The target is a DinB family protein from Bacillaceae, or possibly one domain of it: MDAMSFILLNFEEVRRRSIKVWMSIPQDRLDWRPDPEAMSCREMIHHVLEGEYLYHQMLEKPLNLSLTEEDNPYKLKTFSSVEEALKFAQPYREKFIEFLGILNENQLTEVKIDRSEMGYIRELGDMLLRVAYHESVHTGQLLDYLRTAKIPCPLIWD

The starting design is a 93-residue minibinder: SKEEEEAAIRAALDEEKQAIFDEEGEITDELKKDKNNEALRERARAMIAELKAFLKAAQKRKRETESKFTKVLLRVLIAALEFMIMMLKKALK

The site is mostly helical, involving target residues L8 to M23 and E83 to N104, and it mixes hydrophobic side chains with charged ones such as E12, E83, K87, E94 and E98. The binder meets it with helices 1 and 3. All structures are modeled, and every verdict on binding is a prediction computed from them, not a measurement. Each mutant is compared with the template, the best design so far, and all substitutions are in the binder.

What's the likely effect of E4A?

Prediction: Likely no real change in binding. Neither glutamate nor alanine at this early position in helix 1 makes steady contact with the target, so the template stays as it is.

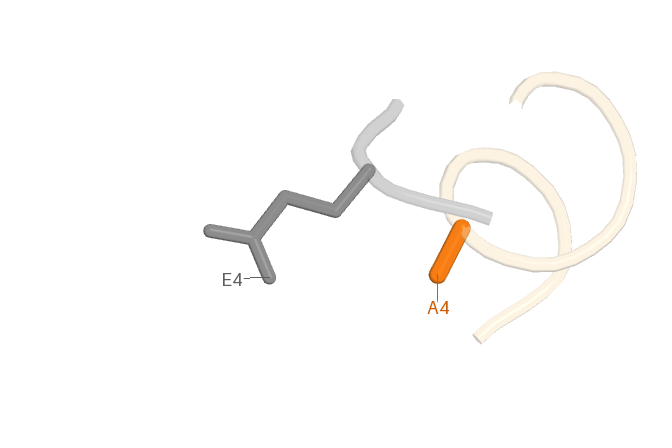
E4A, with no target residue near enough to draw; in close-ups the old side chain is gray, the new one orange and target residues blue. The close-ups each come from a single predicted structure, whose polar contacts are dashed; only those that persist from model to model count as bonds in the text.

Suppose L73K were present. Would the design be expected to bind more poorly?

Prediction: No, about as well as before. This helix 3 leucine only grazes target E98. A lysine could in principle pair with that acid, but its placement is uncertain. Leucine stays.

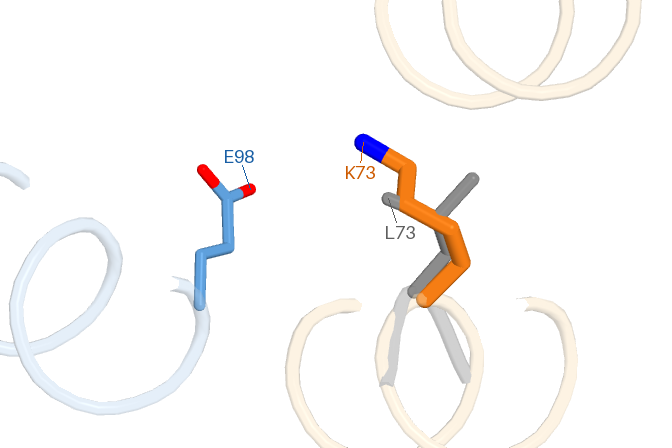
L73K and target E98.

Could F21R weaken the predicted interaction with the target?

Prediction: Unlikely; it should strengthen it. The phenylalanine in helix 1 rests against target Q90. Arginine keeps that packing and adds a salt bridge to target E94, which probably explains the gain. F21R joins the template.

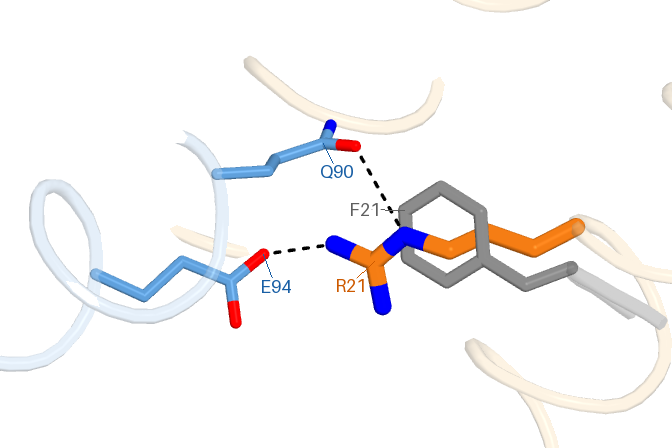
F21R with target Q90 and E94.

Does the R75L mutant enhance modeled binding?

Prediction: No, it reduces it. From helix 3, arginine packs against target L8 and forms a salt bridge with target E12. Leucine lies against target E12 and I97 instead, while binder K62 takes over the salt bridge. A long side chain with a charged tip may suit this partly greasy, partly acidic spot better. R75 is kept.

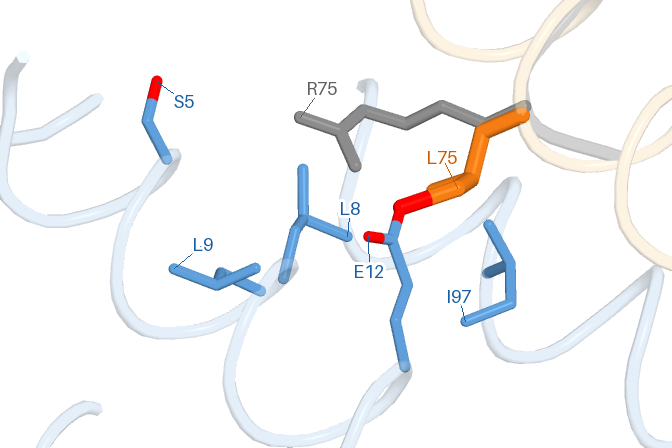
R75L with target L8, E12 and I97 among its neighbors.

What's the likely effect of R10M/F83H?

Prediction: Likely a large loss in binding. In the template, binder R10 in helix 1 pairs with target E98, and binder F83 in helix 3 packs against target L86 and K87. Neither replacement can be placed reliably. One removes a charge and the other makes a ring more polar, but this mutant cannot apportion the blame. Both are dropped.

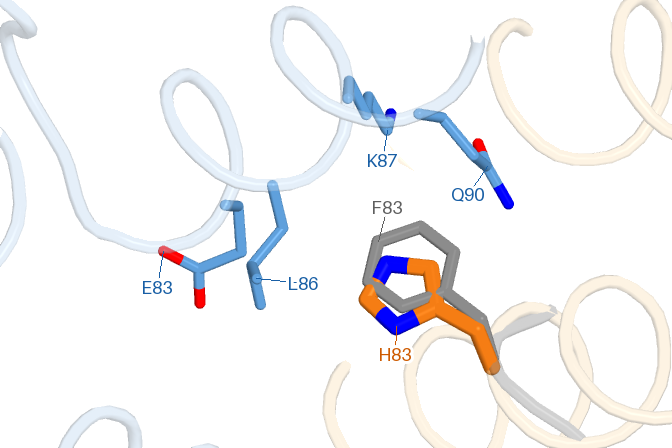
F83H, laid onto the earlier design's pose, with target E83, L86, K87 and Q90.

Suppose F83D were present. Would the design be expected to bind more poorly?

Prediction: Yes, much more poorly. The ring that covered target L86 and K87 gives way to an aspartate with no dependable position. A short, charged side chain presumably cannot replace that hydrophobic packing, even with a lysine nearby. The template keeps F83.

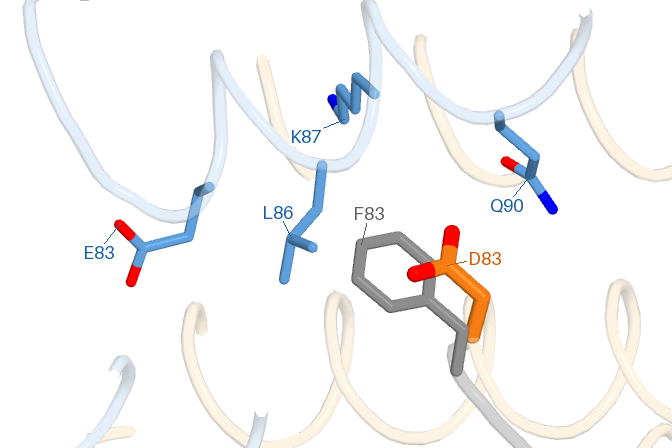
F83D with target E83, L86, K87 and Q90.

Could A79L weaken the predicted interaction?

Prediction: Unlikely; it should strengthen it. Alanine here in helix 3 makes no lasting contact, whereas leucine reaches target R93, E94 and I97. It seems to fill unused space, since even charged residues offer nonpolar stems to pack against. Binder R75 now also touches target I97, and binder V76 shifts from that residue to target E98. A79L is carried forward.

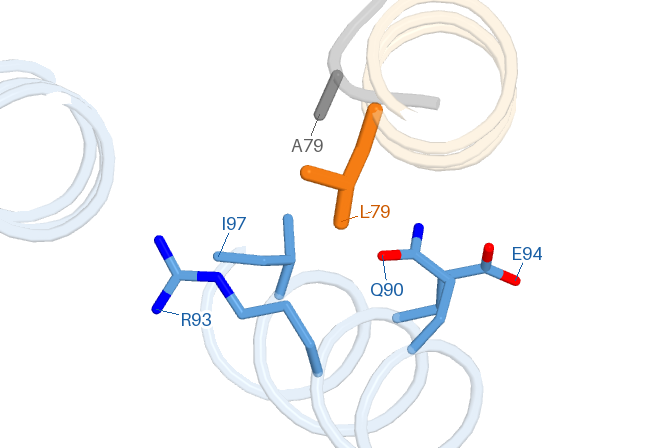
A79L with target Q90, R93, E94 and I97.

Does the F83I mutant enhance modeled binding?

Prediction: No, it greatly reduces it. Phenylalanine now spans target L86, K87 and Q90, but isoleucine only brushes Q90. Binder M87 picks up target L86, while binder L79 loses target E94. Hydrophobicity alone appears insufficient without the ring's reach and flat shape. The substitution is discarded.

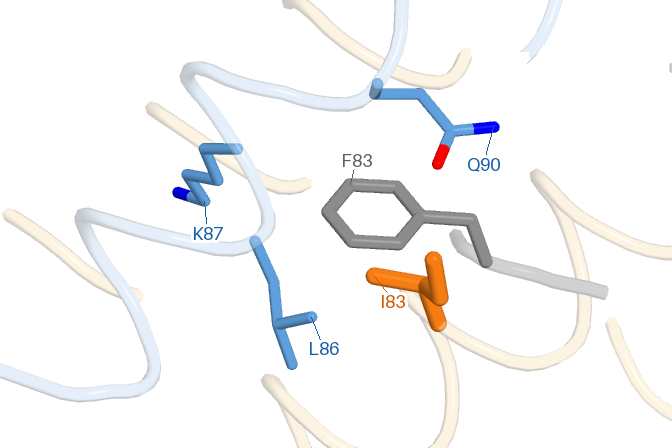
F83I with target L86, K87 and Q90.

What's the likely effect of K17R/A80S?

Prediction: Likely no real change in binding. In helix 1, arginine makes the same salt bridge to target E94 as lysine. In helix 3, serine skims target Q90 and E94 just as alanine does. Neither is adopted.

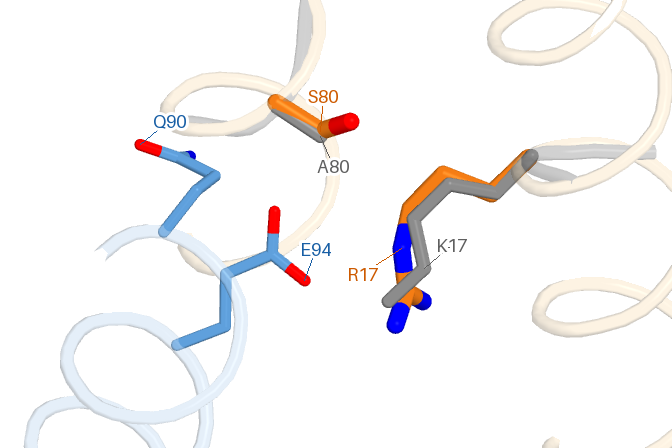
K17R/A80S with target Q90 and E94.

Suppose M86I were present. Would the design be expected to bind more poorly?

Prediction: Yes, more poorly. The helix 3 methionine lies against target I19 and M23, while isoleucine keeps only a faint touch on M23. The shorter, branched side chain probably cannot reach as far into this hydrophobic patch. Methionine stays.

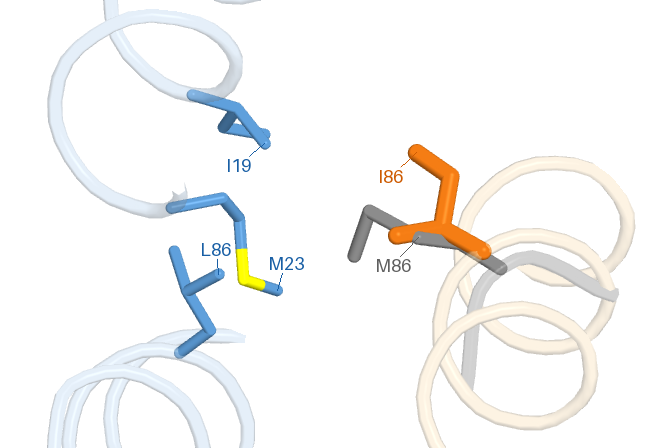
M86I with target I19, M23 and L86.

Could F83Y weaken the predicted interaction?

Prediction: Yes, it likely weakens it a great deal. Tyrosine keeps the packing on target L86, K87 and Q90 and even hydrogen-bonds to the K87 backbone, so the contacts do not explain the loss. The hydroxyl may be costly to fit or bury. Phenylalanine is retained.

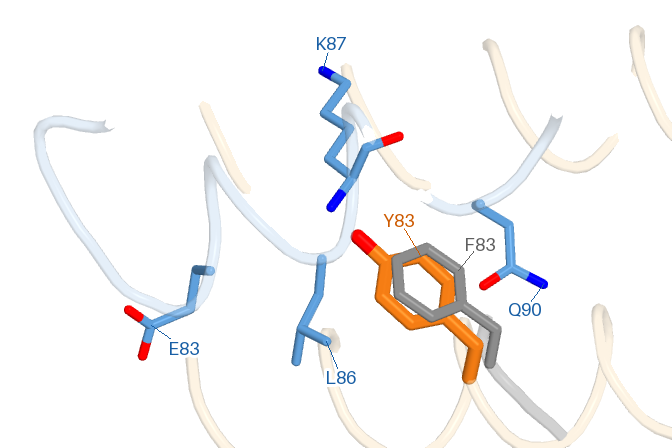
F83Y with target E83, L86, K87 and Q90.

Does the L79F mutant enhance modeled binding?

Prediction: No, it reduces it. Like leucine, the ring contacts target R93 and I97, but it trades target E94 for Q90. Binder V76 also replaces binder R75 against target I97. Given the gain from alanine to leucine, this space seems to suit a medium-sized side chain. L79 stays.

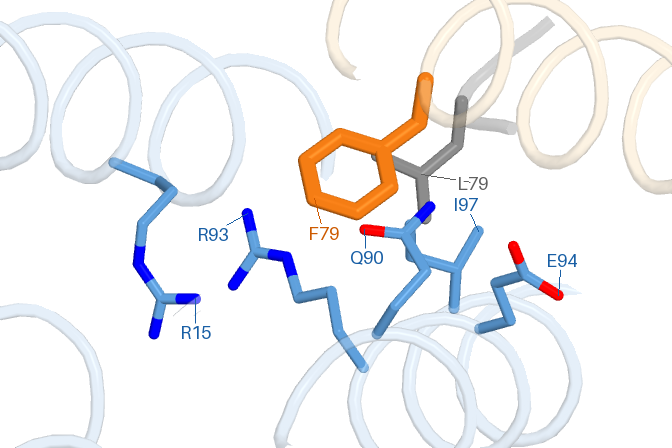
L79F with target Q90, R93, E94 and I97 among its neighbors.

What's the likely effect of V72N?

Prediction: Likely a gain in binding. Valine in helix 3 packs against target E98 and G101. Asparagine stays against G101 and hydrogen-bonds to the backbone of E98, plausibly because glycine leaves the nearby main chain accessible. Binder L79 also gains a backbone hydrogen bond to target Q90. Binder R75 loses its salt bridge to target E12, so that pairing appears dispensable. V72N enters the template.

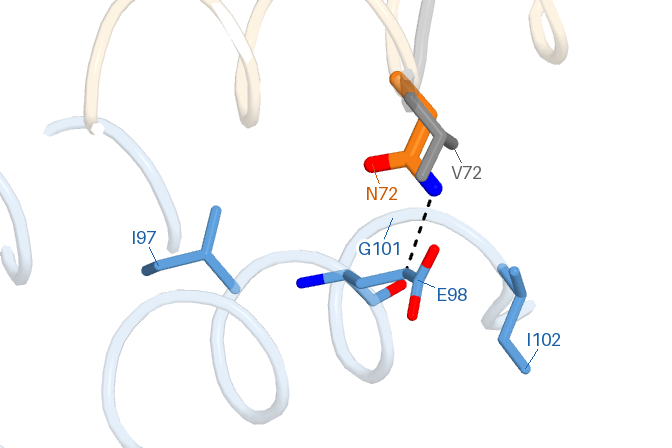
V72N with target I97, E98, G101 and I102.

Suppose K32R were present. Would the design be expected to bind more poorly?

Prediction: No, about as well as before. This helix 1 position keeps its positive charge, and neither side chain engages the target consistently. The template is unchanged.

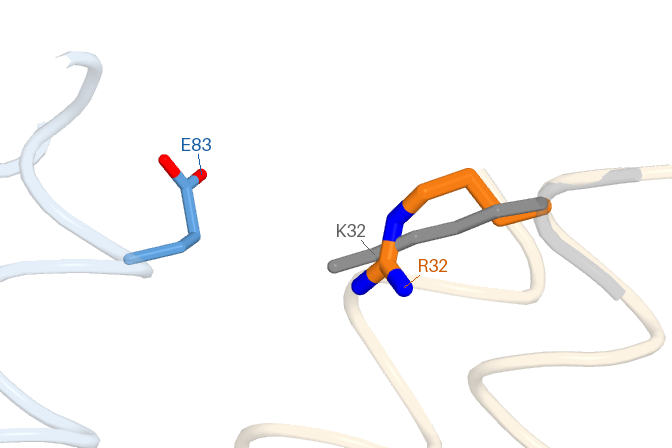
K32R and target E83.

Could R21Y/K52Q weaken the predicted interaction?

Prediction: Unlikely; it should strengthen it. Tyrosine replaces the arginine's salt bridge to target E94 with hydrogen bonds and packing against both target Q90 and E94. Position 52, in helix 2, has no steady target contact before or after. Tyrosine, combining a ring with a polar tip, is the likelier cause, but neither substitution is tested alone. Both are carried forward.

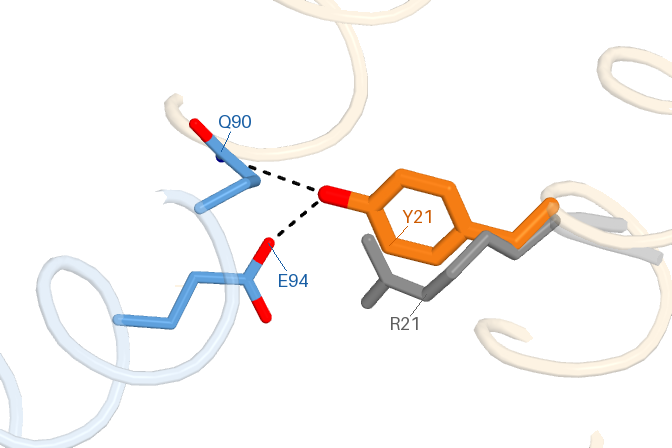
R21Y with target Q90 and E94.

Does the K90S mutant enhance modeled binding?

Prediction: No, it is essentially unaltered. In this template the helix 3 lysine makes only light contact with target E83. Serine hydrogen-bonds to that residue, but binder K68 loses its packing on target I102, and binder M86 moves from target M23 to L86. These changes may cancel out. Lysine stays.

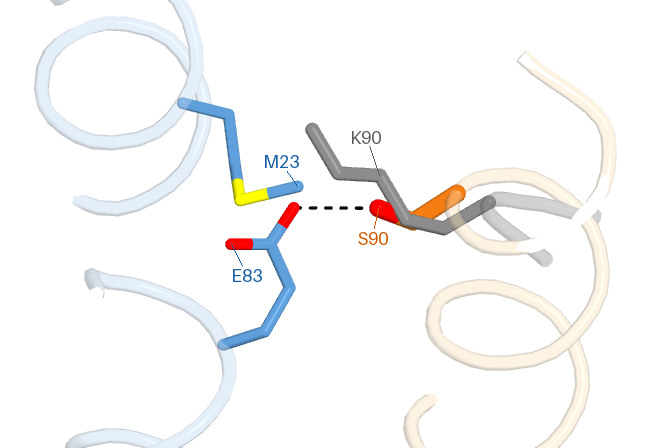
K90S with target M23 and E83.

The best design is therefore the R21Y/K52Q mutant, which differs from the start by F21Y/K52Q/V72N/A79L. It has a confidently modeled interface and is predicted to bind far better than the starting design.

Its sequence is: SKEEEEAAIRAALDEEKQAIYDEEGEITDELKKDKNNEALRERARAMIAELQAFLKAAQKRKRETESKFTKNLLRVLILALEFMIMMLKKALK

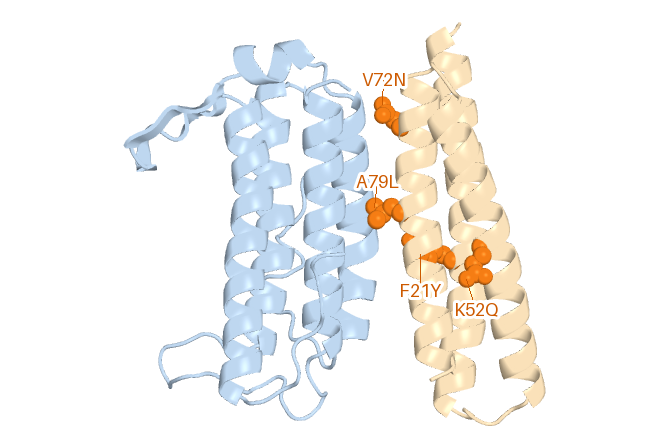
The final complex, with the target pale blue, the binder pale orange and side chains that differ from the start as orange spheres.

For this target, the predictions favor a largely hydrophobic face on binder helix 3. They call for phenylalanine at 83 against target L86, K87 and Q90, leucine at 79 against target R93, E94 and I97, and flexible methionine at 86 reaching target M23. Binder V76 and M87 add packing, although neither was varied. At 75 they prefer arginine, which ends up lying along target L8 and I97.

Around this face, the predictions favor polar groups that find partners. Asparagine at 72 bonds to the target backbone, at G101 in the final model, and binder K68 reaches target I102, L103 and N104. On helix 1, position 21 seems best served by a side chain that can bond to target E94, with tyrosine in the best design. Binder R10 and K17 supply positive charges opposite target E98 and E94.

The main thing to avoid is replacing F83: aspartate, isoleucine and even tyrosine each bring a large predicted loss. Phenylalanine at 79, isoleucine at 86 and leucine at 75 are also disfavored, while the substitutions tried at the peripheral positions 4, 32, 73 and 90 make little predicted difference.